Side-chain recognition between a nanobody and a phage tail assembly chaperone

The target was a phage tail assembly chaperone (TAC) from Eubacteriales, possibly a single domain of it, and the binder was a 112-residue nanobody. The starting design had a phenylalanine-rich CDR1 loop and found no well-defined position on the target. All structures and binding changes described here were computed, not measured in the laboratory.

Target sequence: MSSIDFNLREKKYLTITLNNEKKTTIMVLSPSKKVMNKLVRIKDLIGNESKDISEDEQINLLYETCSIVMSRNKGGITIEKELLEEIFDIDDVQFFLNKYMEFVGSRIKGKN

Starting design: EVQLVESGGGLVQAGGSLRLSCVASGIFFFFLSSAWYRQPPGNERDWVATISFKSGKSADSVKGRFTVSRDNAKNTLYLQMNSLEPEDTATYYCWDKFQEIWGQGTLVTVSS

Predicted starting complex, target first:
Amino acid sequence: MSSIDFNLREKKYLTITLNNEKKTTIMVLSPSKKVMNKLVRIKDLIGNESKDISEDEQINLLYETCSIVMSRNKGGITIEKELLEEIFDIDDVQFFLNKYMEFVGSRIKGKN
Amino acid sequence: EVQLVESGGGLVQAGGSLRLSCVASGIFFFFLSSAWYRQPPGNERDWVATISFKSGKSADSVKGRFTVSRDNAKNTLYLQMNSLEPEDTATYYCWDKFQEIWGQGTLVTVSS
């Protein structure tokens, strides 16, 4: 018999260190299909004049998305939205999401 | 790395209109807080218009004539320029606050 254990597959990750007191370090994984779908949906909602979403709701969705993305990590550590609301300003959220998408894009387009 | 590329410049008669585009490279980029600047020949770079979330502002010299907008589904920032005057002749640059990056510029020449 042969078997495949998906837990043994090598995966690439983005290592980040948060600016909280503990300096929490996590290895963020590539997005699952569910996470990617959420990223696409949030991108469509933000800054679109045809959507009935307030500025405060847009900011909240950005922090929520950041929490969901970071919580997909090798250690299985949940990064709560509330923590990010305490330690990140909006520039930090945008910076992380852009860096994360560069990471995702480099898997597709980068060198071996 | 994100890059900004402006287009849509050219020669136009006074009283005419142009629409400039600024396209961002990258899979997941948001124009959240971004601006247009212009540099008239032999002069310094001046602020023209800014967009932040769902609101925009313009410089007094262009108020009512120029409108900034964006479409994040297309990774594009726009500047609609109406009632153009020879004094609007300049190289126009887009700028993004969070990435702290500039485009290469697109030349607009307004003839009388």

Residues are numbered sequentially along each chain, not by an antibody scheme. Every edit was made in the binder, and each mutant was compared with the parent sequence, the best design up to that point.

1. Once Phe30 to Leu was introduced in CDR1, the nanobody became a tighter binder in the prediction. Leu30 only grazed target Lys43 and Asn98, and with no reliable earlier pose for comparison, the contacts did not explain the gain. This mutant became the parent sequence.

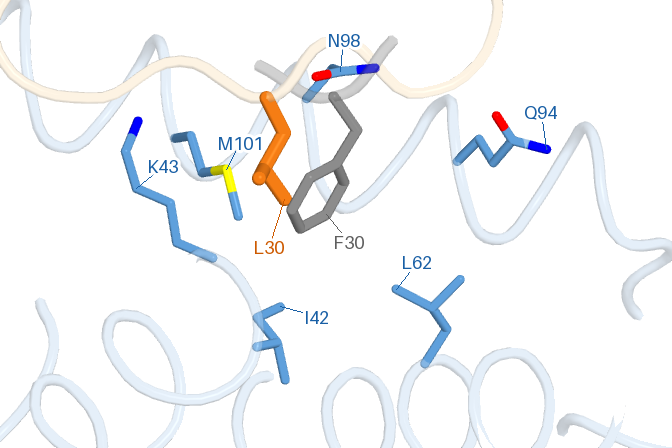
Phe30 to Leu near target Ile42, Lys43 and Asn98, with the old side chain gray, the new one orange and target residues blue. These views use one predicted model apiece and draw its polar contacts as dashes; a bond that most other predictions lack is treated as absent in the text.

2. Phe98 to Ala, in CDR3, was a winner for predicted binding. The ring had rested on target Asp91 and Gln94; alanine kept both and added Phe95, suggesting that a small side chain let the loop sit closer. Binder Leu30 gained packing on target Ile46 and binder Glu1 a backbone hydrogen bond to target Glu102, although binder Phe29 lost its bond to target Lys43. The edit was kept.

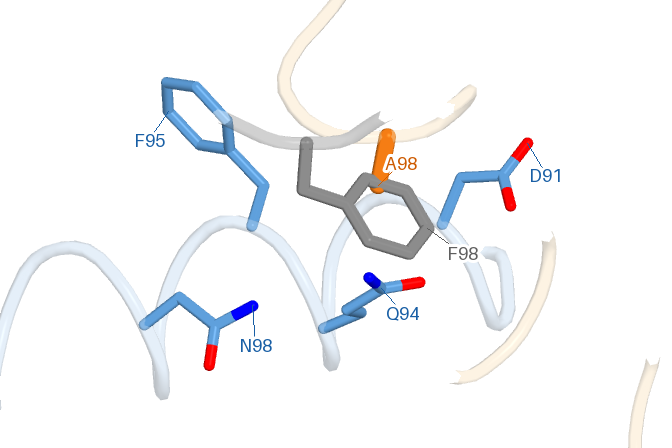
Phe98 to Ala beside target Asp91, Gln94 and Phe95.

3. With Lys97 to Glu, the binder was predicted to hold the target about as firmly. A salt bridge to target Asp91 gave way to two neighboring negative charges, and binder Leu32 left target Leu62. These changes looked unfavorable and did not account for the tolerance. Lys97 stayed.

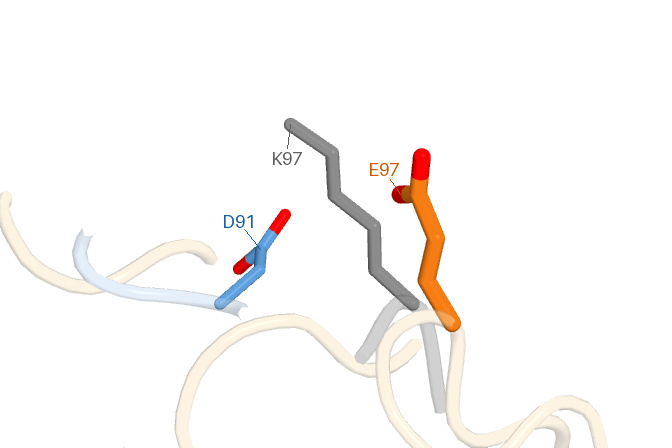
Lys97 to Glu beside target Asp91.

4. Once Leu30 to Ile, Ser33 to His and Phe53 to Met were introduced, modelled binding became tighter. Ile30 kept its backbone hydrogen bonds to target Gln94 and Asn98 and its packing on Ile42, exchanging Ile46 for Lys43. Ser33 had bonded through its backbone to target Gln94, whereas His33 hydrogen-bonded to Asp91. In CDR2, Met53 retained target Glu55, Gln58 and Leu62 but released Ile59 and Ile90. No edit could be credited alone, and all three were carried forward.

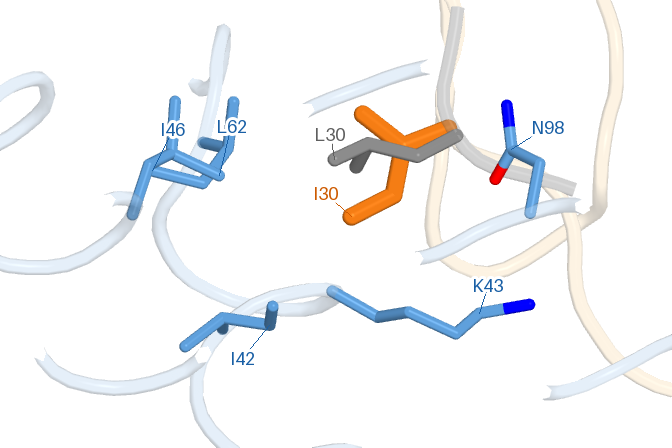
Leu30 to Ile among target Ile42, Lys43, Ile46 and Asn98.

5. The combination of Met53 to Leu, Lys54 to Thr and Gln99 to Glu was a loser for predicted binding. Leu53 kept target Gln58 and reached Ile59, but lost Glu55 and Leu62. Thr54 added a hydrogen bond to target Glu55, and Glu99 a salt bridge to target Lys99. The shorter, branched leucine may have fitted less well than flexible methionine, but its effect was not isolated. The mutant was dropped.

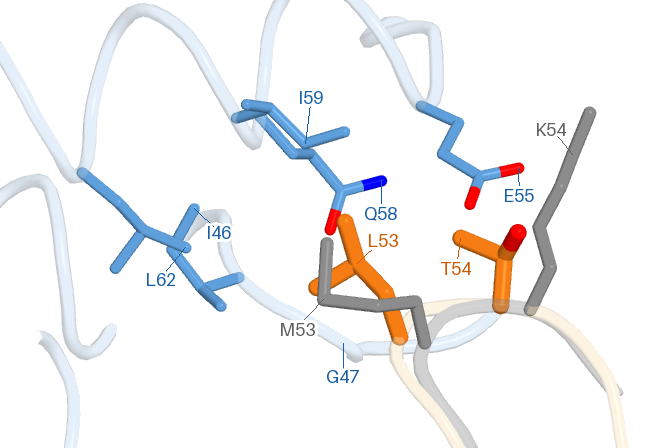
Met53 to Leu and Lys54 to Thr near target Glu55, Gln58, Ile59 and Leu62.

6. With Phe28 to Tyr, Ile30 to Tyr and Phe31 to Pro, the modelled binder held the target far less firmly. Phe28 had packed on target Leu39, Lys43 and Met101, whereas tyrosine only brushed the surface. Tyr30 lay on target Ile46 but lost the isoleucine's contacts, including both backbone bonds. Position 31 remained peripheral, although proline could have constrained the loop. Hydroxyl-bearing rings may have suited this largely nonpolar patch poorly. The parent sequence stood.

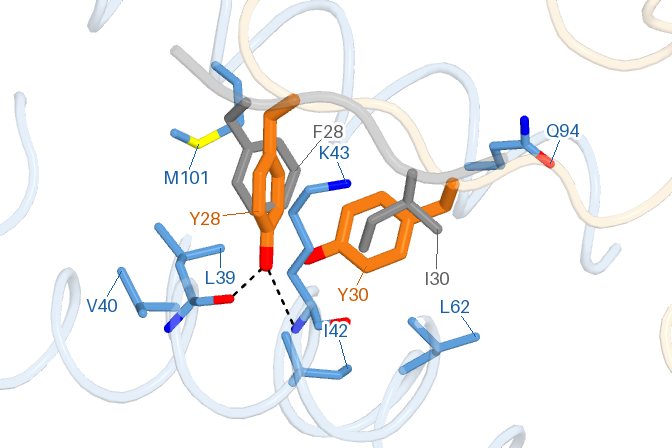
Ile30 to Tyr and Phe28 to Tyr near target Leu39, Ile42, Lys43 and Met101.

7. Once Phe28 to Gly, Leu32 to Phe and Ala98 to Val were introduced, the nanobody became a weaker binder by prediction. Glycine gave up the ring's packing, Phe32 spread onto target Ile46 and Asn98, and Val98 traded target Asp91 for Phe95. Binder Ile30 and Asp96 both lost hydrogen bonds to target Gln94, perhaps because the added bulk displaced the loops. None of the edits was kept.

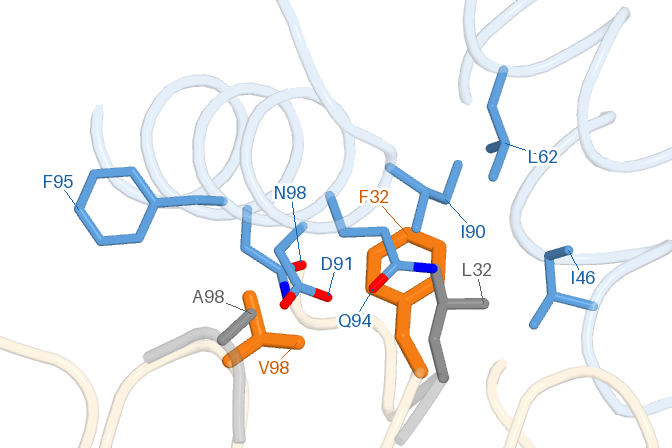
Leu32 to Phe and Ala98 to Val near target Leu62, Asp91, Gln94 and Phe95.

8. Ile27 to Thr, Phe28 to Thr and Phe31 to Leu together counted as a loss for computed binding. Thr27 left target Gly105 and hydrogen-bonded to the backbone of Glu102, while Leu31 remained marginal. Thr28 lost the ring's packing, and binder Phe29 moved onto target Leu39 and Lys43 instead. This substitute apparently fell short, consistent with a preference for phenylalanine at 28. The parent sequence was retained.

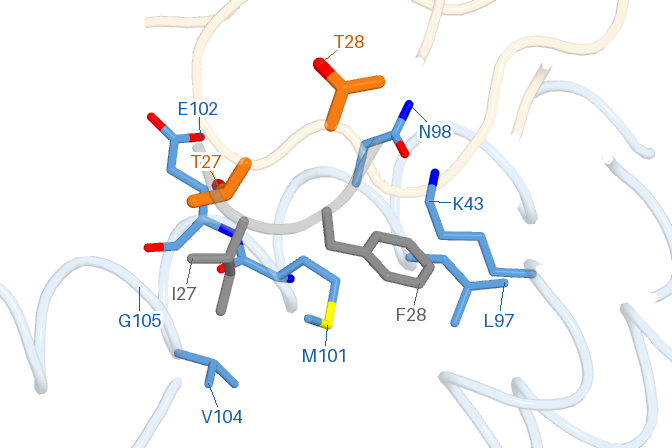
Ile27 to Thr and Phe28 to Thr near target Lys43, Met101, Glu102 and Gly105.

9. With Lys54 to Arg, the predicted hold on the target was about as firm as before. Lysine had packed on target Glu55, and arginine added a salt bridge to it. An exposed ion pair competes with water, which may explain the lack of benefit. The edit was not adopted.

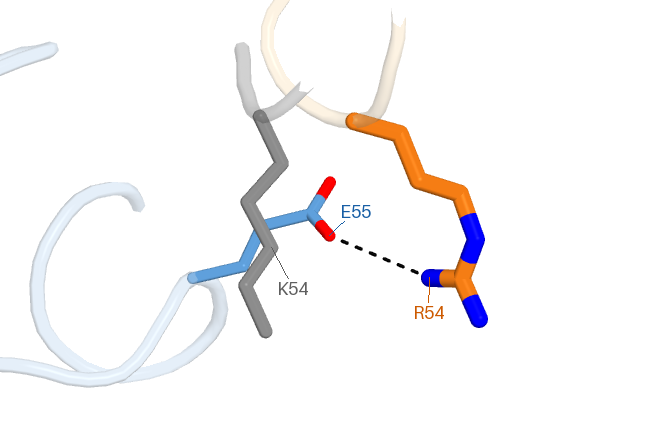
Lys54 to Arg beside target Glu55.

10. Once Lys57 to Glu was introduced in CDR2, modelled binding was neither tighter nor weaker. Neither side chain made lasting contact with the target, so the charge reversal probably mattered little. Lys57 was retained.

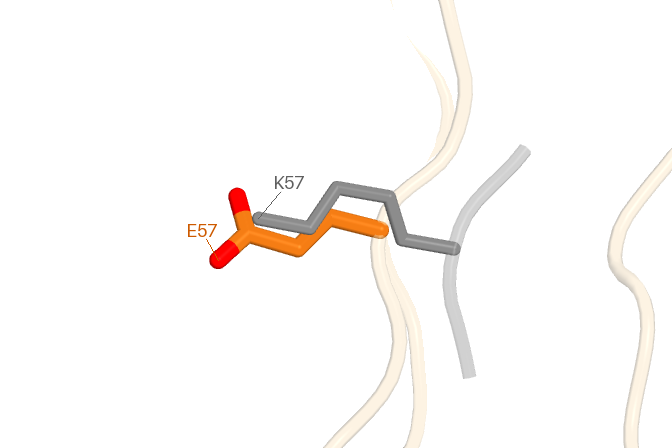
Lys57 to Glu, with no target residue close enough to be drawn.

11. Ile30 to Gln was a heavy loser for predicted binding. Glutamine kept only the backbone bond to target Gln94, losing that to Asn98 and the packing on Ile42 and Lys43. Binder Phe28 also left target Leu39, and binder Leu32 left target Leu62. This single edit suggested that a nonpolar side chain at 30 anchored the surrounding loop, a role a polar amide could not fill. It was discarded.

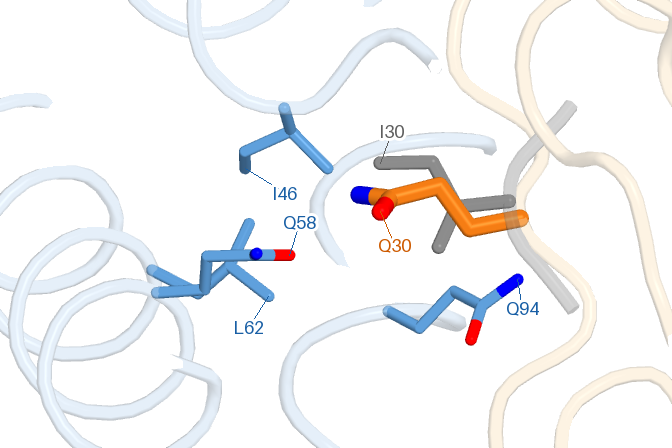
Ile30 to Gln near target Ile46, Leu62 and Gln94, with the old binder laid onto the new pose.

12. With Phe29 to Leu, Ile30 to Phe and Asp96 to Gly, the binder was expected to hold the target less firmly. The pose shifted: Leu29 packed on target Ile46 instead of Asn98, Phe30 merely skimmed target Gln94, and Gly96 lost the aspartate's hydrogen bond to that residue. Although the edits were not separated, the result agreed with mutant 1 in suggesting that a ring fitted position 30 poorly. The parent sequence stood.

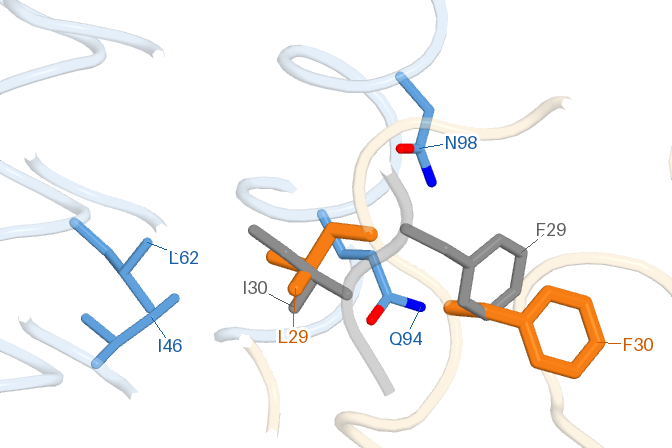
Ile30 to Phe and Phe29 to Leu near target Ile46, Gln94 and Asn98, with the old binder laid onto the new pose.

13. Once Ile30 to Leu, Ser34 to Glu and Ser52 to Leu were introduced, the nanobody became a tighter binder in the model. Leu30 packed on target Ile42 and Ile46 with both backbone bonds intact. Neither serine had made steady contact, but Glu34 hydrogen-bonded to target Gln94 and Leu52 grazed target Ile90. Binder His33 gained a backbone bond to target Gln94, and binder Leu32 reached target Ile90. The fuller network around target Gln94 may have helped, and all three edits were carried forward.

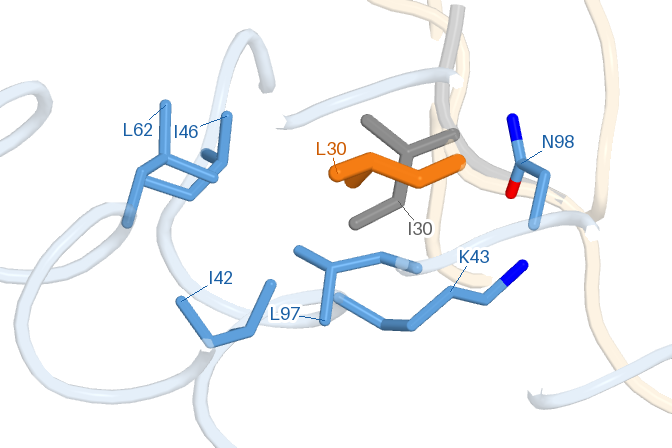
Ile30 to Leu among target Ile42, Lys43, Ile46 and Asn98.

14. Lys54 to Arg, Gln99 to Leu and Glu100 to Asn were jointly neutral for predicted binding. Arg54 left target Gln58 for backbone hydrogen bonds with Asn48, Ser50 and Ile53. Leu99 lost a hydrogen bond to the backbone of target Gln94 but added packing on Asn98, while position 100 stayed out of contact. Gains and losses may have balanced, and the parent sequence was unchanged.

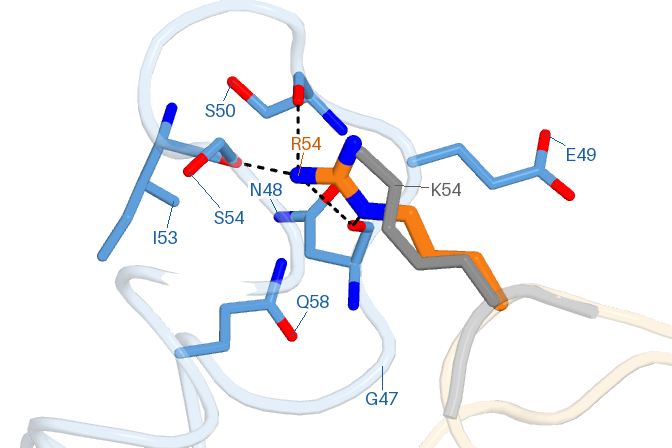
Lys54 to Arg near target Asn48, Glu49, Ser50, Ile53 and Gln58.

15. With Lys54 to Arg alone, the current parent sequence was predicted to hold the target just as firmly. Packing on target Gln58 gave way to a hydrogen bond with the backbone of target Ile53. Arginine's changing partners across the mutants suggested a mobile side chain with no particular fit. Lys54 stayed.

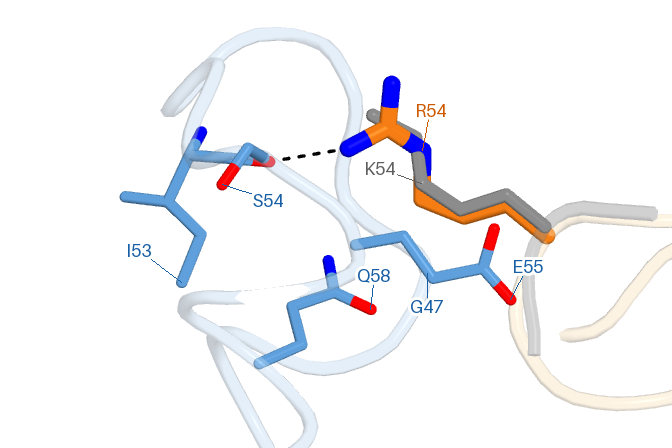
Lys54 to Arg near target Ile53, Glu55 and Gln58.

16. Once Leu52 to Trp, Lys97 to Arg and Ala98 to Lys were introduced, computed binding became much weaker. Trp52 packed on target Ile90 and Lys98 formed a salt bridge with target Asp92, but Arg97 lost the bridge to target Asp91. Binder Leu30 also left target Ile42. Since position 97 had earlier tolerated losing its bridge, crowding at 52 or 98 seemed the likelier cause. The mutant was dropped.

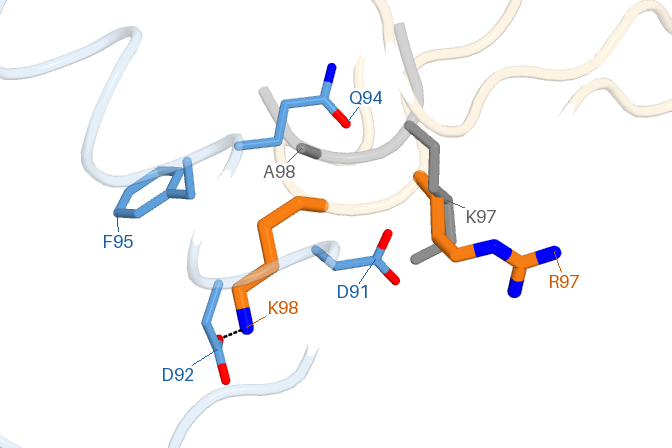
Ala98 to Lys and Lys97 to Arg near target Asp91, Asp92, Gln94 and Phe95.

17. His33 to Arg, Met53 to Tyr and Ser55 to Tyr together were a large loss for predicted binding. Arg33 replaced histidine's hydrogen bond to target Asp91 with a salt bridge, while binder Lys97 lost its own. Tyr53 gained target Ile59 but left Gln58 and Leu62, and position 55 remained marginal. Poorer packing at 53 may have contributed, though no edit was isolated. None was kept.

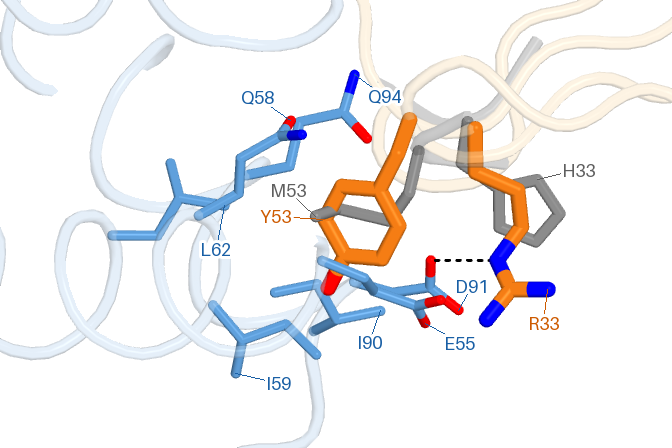
Met53 to Tyr and His33 to Arg near target Glu55, Gln58, Ile59, Leu62 and Asp91.

Mutant 13 was the best design overall, with a confidently modelled interface and far stronger predicted binding than the start. It differed from the starting design by Leu30, His33, Glu34, Leu52, Met53 and Ala98.

Final design: EVQLVESGGGLVQAGGSLRLSCVASGIFFLFLHEAWYRQPPGNERDWVATILMKSGKSADSVKGRFTVSRDNAKNTLYLQMNSLEPEDTATYYCWDKAQEIWGQGTLVTVSS

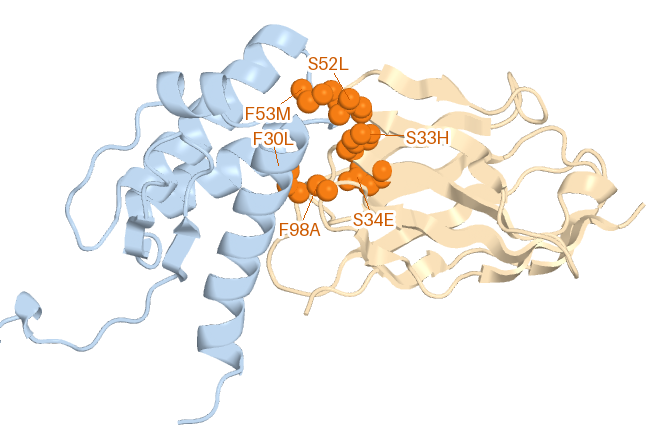
The whole final complex, with the target pale blue, the binder pale orange and side chains that differ from the start as orange spheres.

The predictions favored a binder that laid CDR1 against the target's helices. The clearest preferences were leucine or isoleucine at binder position 30, packing on target Ile42 with backbone bonds to Gln94 and Asn98, and alanine at binder position 98, against target Asp91, Gln94 and Phe95. Evidence from combined edits also favored binder Phe28 on target Leu39, Lys43 and Met101, binder Leu32 on target Leu62 and Ile90, and binder Met53 on target Gln58 and Leu62. Target Gln94 was the polar hub, bonding to binder Leu30, His33, Glu34, Asp96 and Gln99.

The predictions argued against polar or aromatic side chains at binder position 30, bulk at 98 and, less certainly, replacing Phe28. Binder positions 54, 57 and 97 tolerated the single edits tried, and no mutant with an added salt bridge improved predicted binding. What they favored was closely fitted nonpolar packing, with the hydrogen bonds around target Gln94 preserved.